Biochemist: This site mixes acidic and basic side chains with hydrophobic ones, largely on helices. How does an antibody Fv satisfy those charges while covering the greasy parts? The target is a polyhydroxyalkanoic acid system protein from Gammaproteobacteria.

Target sequence: MSSLCIKRQHTMAPDKLKSEVEALADKLVDKFGGSYQWEGDKIRYAYSGGVKASVACTPKDVQVDVELGMMMSMLKGKIKSEVEGYLDKHIT

Starting Fv, numbered sequentially along each chain: VH: EVKLVESGGGLGQPGGSLRLSCATSGFDSNDYSFNWARQPPGKALEWLGFIRPPLGGDTTEYSASVKGRFTISRDNSQGILYLQMNTLRAEDSATYYCARLYERRLDYWGQGTSVTVSS VL: DVLMTQTPLSLPVSLGDQASISCRFSQSLLDSNGNINLEWYLQKSGQSPKLLIYKVSNRASGVPDRFSGSGSGTDFTLKISRVEAEDLGVYYCFQQLGNRYTFGGGTKLEIK

Computed backbone of the complex, before any changes:
């Protein structure tokens, strides 16, 4: 088991931020399958093969938490890089 | 530029096999899922299946119409997708397309490769 | 599998007419997340399909605003407010519920 926590500040309108966060969740579904759902201002994503993530949106920041199962832990670095790359490109 | 090119089409025999290829260029194919679809002459598009990227385990899903006969695979070092077509039938005659999946949509398609299965 | 019916199969129009194309499904396309992944594609003669609309109502880049998508649950509609010559071809809806996807049967938009 391993985990990631990635946080970024932003100045985005709520609708814009939620759109970008949902696009990130769509990319996770494209890559792994699984599903996600909104719970208020947070997306929860789960894939039974060993990926769980949440993306919490506040007026000032966005936080991505990822939990990886044993088989997925060896991909931690690549998953971290993809999440950071997405956030750096799309969260302003 | 993003480009997908299908090849390997041609004449097949009923009960025989063909393997189609989809060469990708202009992007890192290892970041994407790919779908296969076909279109018989003068008929509608039919979805066949998809393959997930290596991070997703190269896992596949298939339409009921081809499951058990067709296999989708990928050579991740070369960026080539494959459609292995076994136990060919006359109704498999069609133009075959590969398409890239991006944020739940098929944003780039190849030009297609034609397959004819005749007795 | 999700069953679907796309209507009409052929839609003859005059240039400047409004056109309306429908897709109806045997079950709701609403996933557990409240999302609907329903798309519209146009295939012109001799070409590969091209994306017009995604997630029911969002126009893809470069698609004119005379194209609009709507619907919910089981019933979805593509409208073209004023048909132009470049709009002629075959339109397909496409759904992505679960792990088995479906194209509609197609609607040929053609001149009367």
């Amino acid at each position: 088991m391993s985990s990631l926590c990635i946080k970024r500040q932003h100045t985005m309108a709520p609708d814009k931020l939620k759109s970008e966060v949902e696009a990130l969740a769509d990319k996770l579904v494209d890559k792994f399958g699984g599903s996600y759902q909104w719970e208020g201002d947070k997306i929860r994503y789960a894939y039974s093969g060993g990926v769980k993530a949440s993306v919490a949106c506040t007026p000032k920041d966005v936080q991505v938490d990822v939990e990886l199962g044993m088989m997925m832990s060896m991909l931690k670095g690549k998953i971290k890089s993809e999440v950071e790359g997405y956030l750096d490109k799309h969260i302003t | 530029e993003v480009k997908l090119v299908e090849s390997g089409g041609g004449l097949g025999q009923p009960g025989g096999s063909l393997r189609l290829s989809c060469a990708t260029s202009g992007f890192d194919s290892n970041d994407y899922s790919f779908n296969w679809a076909r279109q018989p002459p003068g008929k509608a598009l039919e979805w066949l299946g998809f393959i997930r990227p290596p991070l997703g385990g190269d896992t596949t899903e298939y339409s009921a119409s081809v499951k058990g006969r067709f296999t989708i695979s990928r050579d991740n070092s070369q960026g080539i997708l494959y459609l292995q077509m076994n136990t060919l039938r006359a109704e498999d005659s069609a133009t075959y397309y590969c398409a890239r999946l991006y944020e739940r949509r098929l944003d780039y398609w190849g030009q297609g490769t034609s397959v004819t299965v005749s007795s | 599998d999700v069953l679907m019916t796309q209507t009409p199969l052929s839609l003859p129009v005059s240039l400047g007419d409004q056109a309306s194309i429908s897709c109806r499904f045997s079950q709701s396309l609403l996933d557990s997340n409240g999302n609907i992944n329903l798309e519209w594609y146009l295939q012109k003669s001799g070409q590969s399909p091209k994306l017009l609309i995604y997630k029911v109502s969002n126009r893809a880049s470069g698609v004119p605003d005379r194209f609009s998508g709507s619907g919910s649950g089981t019933d979805f509609t593509l409208k073209i407010s004023r048909v132009e010559a470049e709009d002629l071809g075959v339109y397909y809806c496409f759904q992505q519920l679960g792990n088995r996807y479906t194209f509609g049967g197609g609607t040929k938009l053609e001149i009367k």

Structural biologist: Every structure and outcome here comes from computation, with no assay behind it.

Biochemist: The first trial is heavy-chain p.Ser33Pro + p.Arg104Gln. Ser33 hydrogen-bonds to the backbone of target Asp30. Arg104 salt-bridges to Asp30, makes a backbone hydrogen bond with it, and lies against target Asp26 and Val29. Would predicted binding get stronger?

Structural biologist: Yes, it would, and both substitutions carry forward. Pro33 rests on Asp30, while Gln104 replaces the salt bridge with a hydrogen bond and keeps the other contacts. Heavy-chain Leu101 loses its packing against Asp30. Proline may stiffen its loop, but neither change is tested alone.

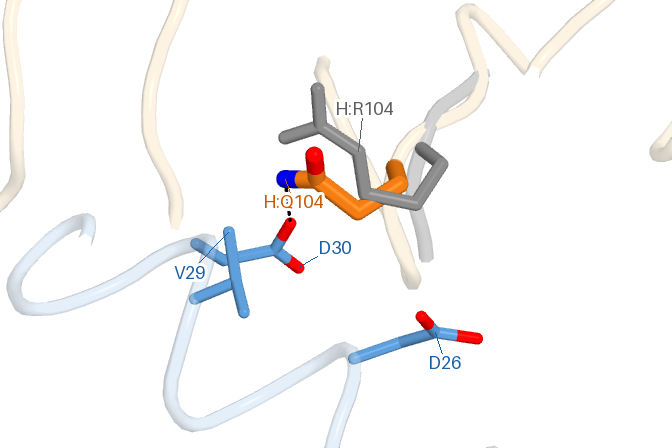
Heavy-chain p.Arg104Gln, old side chain gray and new orange, with target Asp26, Val29 and Asp30 in blue. Each close-up shows one of several predicted models, with close polar atoms joined by dashes; a bond that most other predictions lack is treated as absent in the text.

Biochemist: Next is heavy-chain p.Leu55Phe + p.Gly56Trp + p.Gln104Lys. Leu55 nestles among target Lys31, Phe32, Leu75, Lys78 and Ile79, Gly56 grazes Lys31 and Phe32, and Gln104 bonds to Asp30. Is modelled binding better?

Structural biologist: No, it's far worse than the best design so far. No reliable complex emerges. Two aromatic rings may crowd the patch that leucine fits, though the lysine could also contribute.

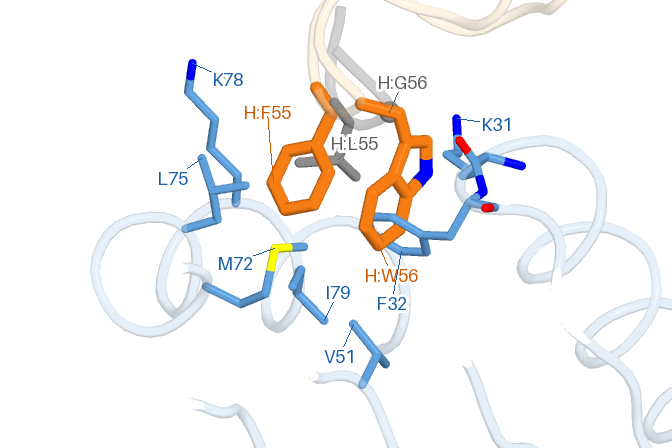
Heavy-chain p.Leu55Phe + p.Gly56Trp overlaid on the earlier pose, near target Phe32, Leu75 and Ile79.

Biochemist: Would heavy-chain p.Leu55Ala + p.Asp58Tyr + p.Gln104Arg count as affinity-maturing? Leu55 and Gln104 start from those same contacts, and Asp58 has no lasting partner.

Structural biologist: No, predicted affinity erodes sharply, and the placement becomes uncertain. Alanine probably leaves the hydrophobic patch uncovered.

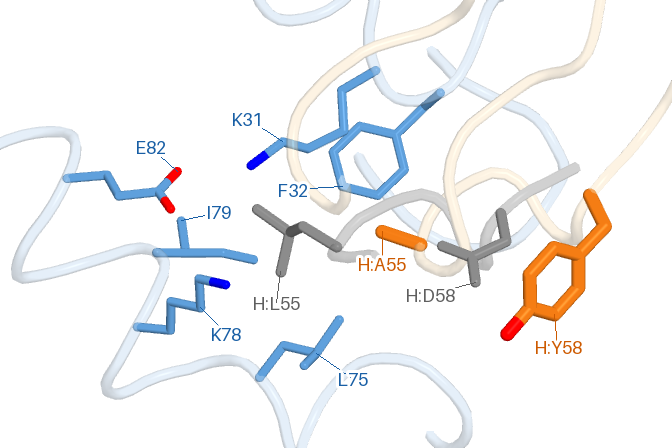
Heavy-chain p.Leu55Ala + p.Asp58Tyr, with target Phe32, Leu75 and Ile79.

Biochemist: With only heavy-chain p.Leu55Ala + p.Gln104Arg, changing the residues on that patch and on Asp30, would binding strengthen?

Structural biologist: No, it is predicted to weaken greatly, again without a dependable complex, so the loss doesn't require Tyr58. The starting design docks with Arg104, which makes shortening Leu55 the likelier cause.

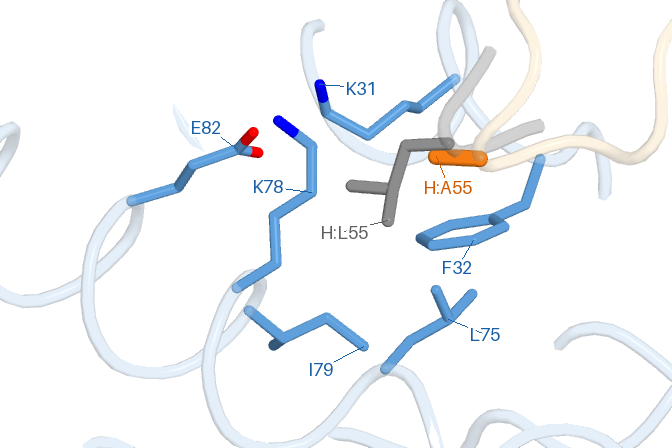
Heavy-chain p.Leu55Ala, with target Phe32, Leu75 and Ile79.

Biochemist: In heavy-chain p.Leu101Glu + p.Tyr102Trp, both old residues brush target Asp30, and Tyr102 also brushes target Lys27. Is binding better afterwards?

Structural biologist: It's computed to be much worse, with no settled arrangement. Glutamate may repel Asp30, and tryptophan may be too bulky.

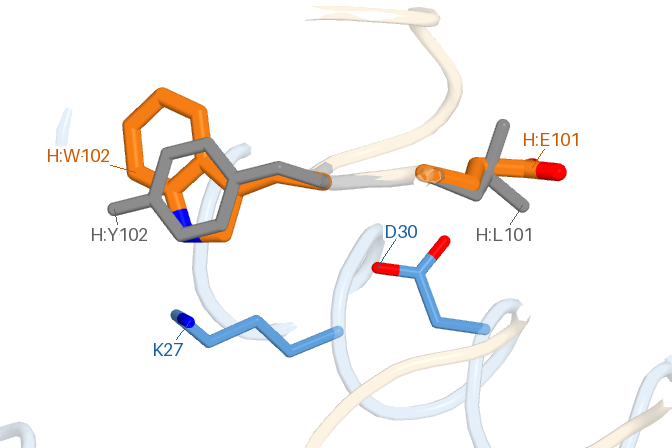
Heavy-chain p.Leu101Glu + p.Tyr102Trp overlaid on the earlier pose, beside target Lys27 and Asp30.

Biochemist: Take heavy-chain p.Leu101Ala + light-chain p.Lys55Gly. Leu101 hardly reaches Asp30, while Lys55 salt-bridges to target Glu22 and Asp26 and hydrogen-bonds to target Tyr36. Does this mature affinity?

Structural biologist: No, expected affinity falls steeply and the docking is unreliable. Glycine cannot balance those carboxylates, a plausible cause, although Leu101 might also support its own loop.

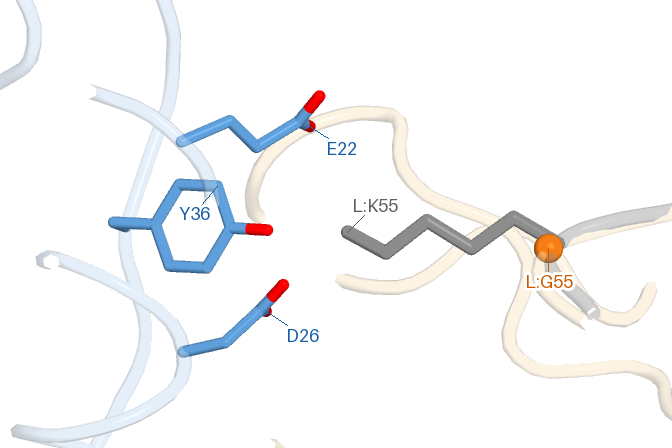
Light-chain p.Lys55Gly overlaid on the earlier pose, with target Glu22, Asp26 and Tyr36.

Biochemist: Now heavy-chain p.Tyr102Leu + p.Glu103Gln + light-chain p.Asp31Glu. Tyr102 skims Lys27 and Asp30. Glu103 lies on target Ala23 and Lys27, with a backbone hydrogen bond to Asp30. Light-chain Asp31 has no steady contact. Would binding get stronger?

Structural biologist: Yes, much stronger in the prediction, and all three carry forward. Gln103 adds packing against Asp26, while Leu102 stays peripheral and Glu31 still has no partner. Removing a negative charge near Asp26 and Asp30 may explain the gain, but that change isn't isolated.

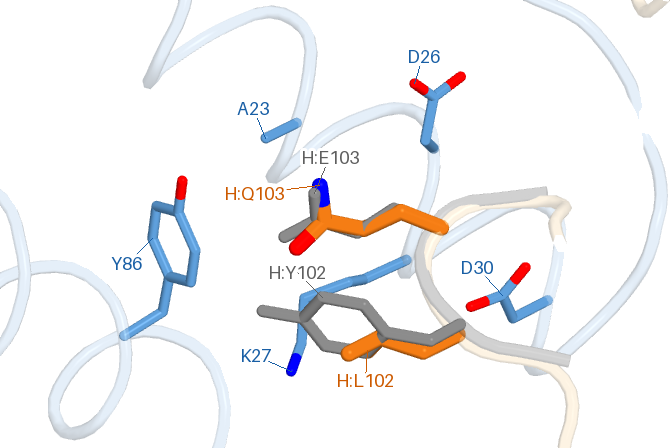
Heavy-chain p.Tyr102Leu + p.Glu103Gln, with target Ala23, Asp26, Lys27 and Asp30.

Biochemist: What about heavy-chain p.Pro33Leu + p.Leu101Glu + light-chain p.Lys55His? Pro33 sits on Asp30, Leu101 grazes it, and Lys55 pairs with Asp26. Better or not?

Structural biologist: Not better. Predicted binding is far worse, and no convincing complex forms. Histidine is shorter and mostly neutral, so probably replaces lysine poorly. Either heavy-chain change could also disturb the fit around Asp30.

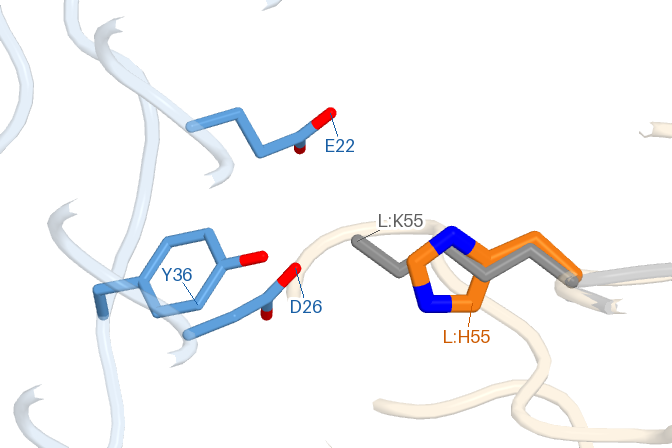
Light-chain p.Lys55His overlaid on the earlier pose, with target Glu22, Asp26 and Tyr36.

Biochemist: Is heavy-chain p.Asp31Glu + p.Pro53Ala affinity-maturing? Asp31 makes a backbone hydrogen bond with target Lys31 and sits near the like-charged target Glu82. Pro53 leans on Lys31.

Structural biologist: No, modelled affinity drops heavily, leaving the orientation in doubt. A longer acid might approach Glu82, and alanine gives up proline's ring and rigidity.

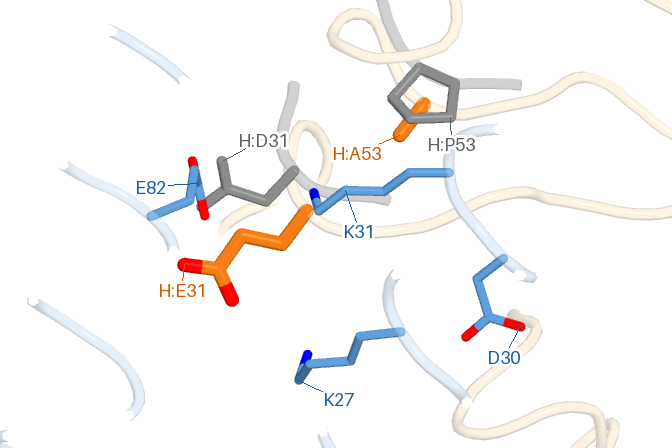
Heavy-chain p.Asp31Glu + p.Pro53Ala, with target Lys31 and Glu82.

Biochemist: Suppose the binder carries heavy-chain p.Leu101Arg + light-chain p.Ser32Gly. Leu101 only brushes Asp30, and Ser32 only brushes target Gln37. Would binding strengthen?

Structural biologist: No, it is expected to weaken instead. Arg101 gains a salt bridge to Asp30, but heavy-chain Gln104 loses a hydrogen bond there, so they may compete. Gly32 just skims Tyr36 and Gln37.

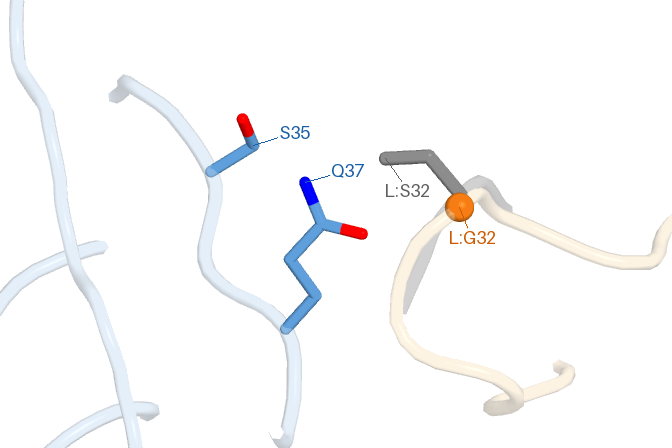
Light-chain p.Ser32Gly, with target Ser35 and Gln37.

Biochemist: Then heavy-chain p.Pro53Leu + light-chain p.Asn35Ile. Pro53 rests on target Lys31, and Asn35 hydrogen-bonds to Glu22 and Tyr36. Is binding better?

Structural biologist: No, it's predicted to be much worse, with no trustworthy placement. Isoleucine's side chain cannot make those hydrogen bonds, and losing proline may reshape the heavy-chain loop.

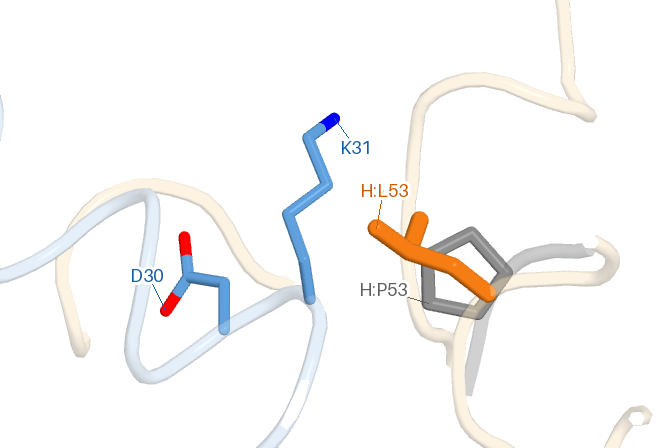
Heavy-chain p.Pro53Leu overlaid on the earlier pose, with target Asp30 and Lys31.

Biochemist: Consider heavy-chain p.Asp31Leu + p.Arg52Lys + light-chain p.Ser32Asp. Asp31 bonds to target Lys31 near Glu82, Arg52 lies against target Phe32, and Ser32 grazes Gln37. Does affinity mature?

Structural biologist: No, computed affinity erodes badly, and the binding mode is unresolved. Lysine lacks arginine's flat guanidinium, which may suit Phe32, and leucine removes an acid beside Lys31. The causes can't be separated.

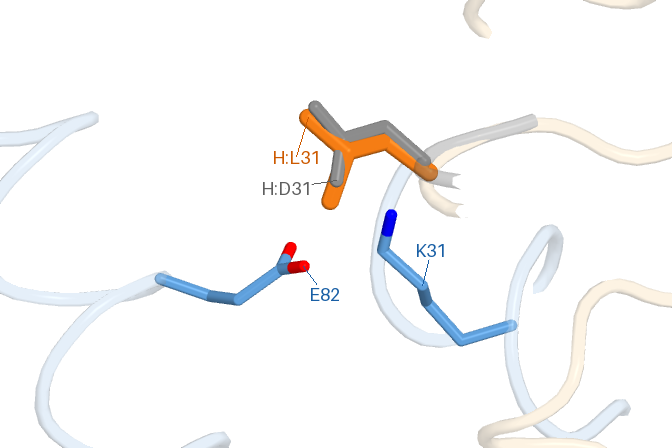
Heavy-chain p.Asp31Leu overlaid on the earlier pose, with target Lys31 and Glu82.

Biochemist: Next, heavy-chain p.Leu102Tyr + p.Gln103Leu. Leu102 lightly touches Lys27 and Asp30. Gln103 covers Ala23, Asp26 and Lys27, with its backbone bond to Asp30. Would binding get stronger?

Structural biologist: Yes, the prediction is stronger, and this becomes the best design so far. Leu103 keeps those contacts, the restored Tyr102 grazes Asp30, and heavy-chain Asp31 gains a salt bridge to target Lys31. Leucine plausibly suits alanine and the carbon portions of the charged side chains, though tyrosine may contribute.

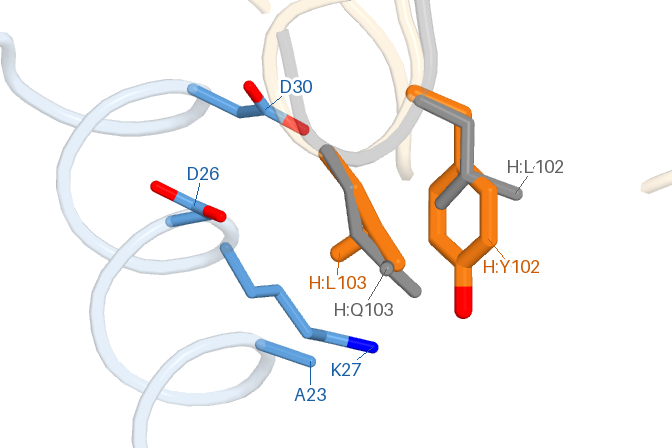
Heavy-chain p.Leu102Tyr + p.Gln103Leu, with target Ala23, Asp26, Lys27 and Asp30.

Biochemist: With heavy-chain p.Leu101Ile + p.Gln104Asn, is binding better? Leu101 skims Asp30, while Gln104 hydrogen-bonds to it and lies against Asp26 and Val29.

Structural biologist: No, modelled binding is far worse. Ile101 still skims Asp30, but Asn104 keeps only the backbone bond. One methylene shorter, it probably cannot reach glutamine's other partners.

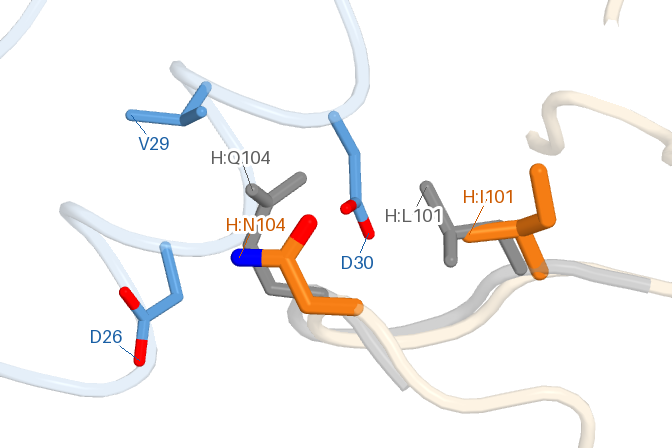
Heavy-chain p.Leu101Ile + p.Gln104Asn, with target Asp26, Val29 and Asp30.

Biochemist: Would heavy-chain p.Leu103Arg + p.Gln104Arg mature affinity? The old pair covers Ala23, Asp26, Lys27 and Val29 and bonds to Asp30.

Structural biologist: No, predicted affinity erodes. Both backbone bonds survive, but neither arginine forms a salt bridge. Arg103 packs only on Ala23, and Arg104 keeps its packing but lacks glutamine's extra hydrogen bond. Heavy-chain Tyr102 settles against Lys27, while heavy-chain Asp31 loses its salt bridge and light-chain Lys55 its bond to Tyr36. Nearby acids apparently don't guarantee a place for positive charge.

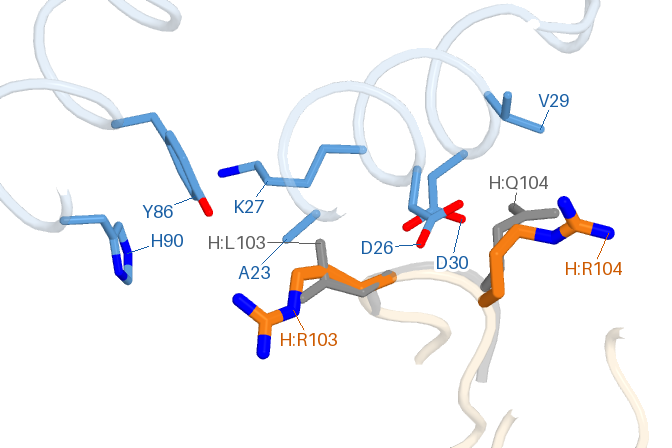
Heavy-chain p.Leu103Arg + p.Gln104Arg, with target Ala23, Asp26, Lys27, Val29 and Asp30.

Biochemist: Take heavy-chain p.Gly56Gln + light-chain p.Ser32Leu + p.Asn33Tyr. Gly56 brushes target Lys31 and Phe32, and Ser32 brushes Gln37. Asn33 lies against Tyr36 and Gln37 and hydrogen-bonds to the Tyr36 backbone. Would binding strengthen?

Structural biologist: No, it is predicted to weaken greatly. Gln56 packs on Lys31 and Phe32 and bonds to the Asp30 and Lys31 backbones. Heavy-chain Arg105 pairs with Asp26, and light-chain Lys55 meets Glu22. However, Leu32 and Tyr33 find no steady partners, and heavy-chain Asp31, Arg52 and Leu55 lose contacts with Lys31, Phe32 and Lys78, respectively. The binder seems to shift, trading established contacts for new ones.

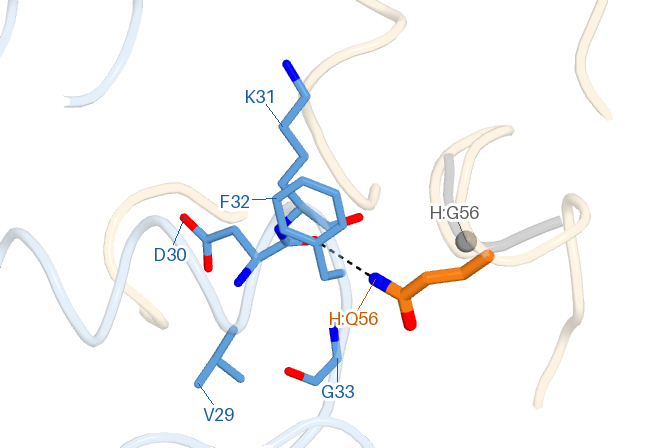
Heavy-chain p.Gly56Gln, with the old binder overlaid on the new pose, near target Asp30, Lys31 and Phe32.

Biochemist: Which design comes out best overall?

Structural biologist: The one with heavy-chain p.Ser33Pro + p.Glu103Leu + p.Arg104Gln + light-chain p.Asp31Glu. It has a confidently modelled interface and is predicted to bind far better than the start.

Final Fv: VH: EVKLVESGGGLGQPGGSLRLSCATSGFDSNDYPFNWARQPPGKALEWLGFIRPPLGGDTTEYSASVKGRFTISRDNSQGILYLQMNTLRAEDSATYYCARLYLQRLDYWGQGTSVTVSS VL: DVLMTQTPLSLPVSLGDQASISCRFSQSLLESNGNINLEWYLQKSGQSPKLLIYKVSNRASGVPDRFSGSGSGTDFTLKISRVEAEDLGVYYCFQQLGNRYTFGGGTKLEIK

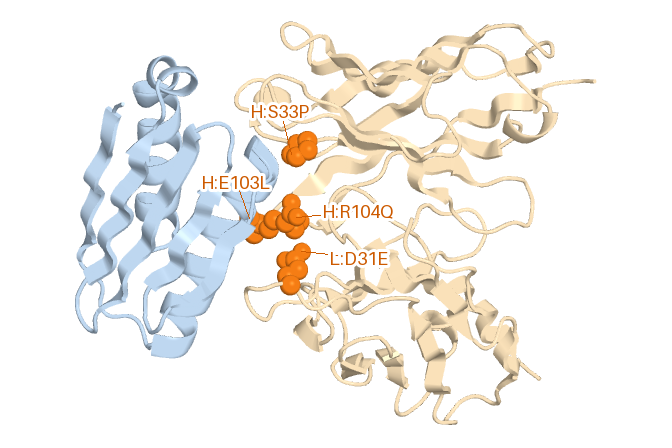
The whole final complex, target pale blue and binder pale orange, with side chains that differ from the start as orange spheres.

Biochemist: So what does this target want from a binder?

Structural biologist: The predictions favor neutral heavy-chain side chains around target Asp30: proline at 33, leucine at 103 over Ala23, Asp26 and Lys27, and glutamine at 104, long enough to reach Val29 and hydrogen-bond to Asp30. They favor keeping heavy-chain Leu55 on the hydrophobic patch of Phe32, Leu75 and Ile79, with Arg52 on Phe32 and both Pro53 and Asp31 at target Lys31. In the light chain, Lys55 supplies the charge for Asp26, and the Asn33 and Asn35 amides bond to Tyr36.

Since substitutions come in groups, the cautions are inferences. Avoid resizing heavy-chain Leu55, enlarging Gly56, shortening Gln104, placing charge at 101, 103 or 104, or removing those polar light-chain contacts.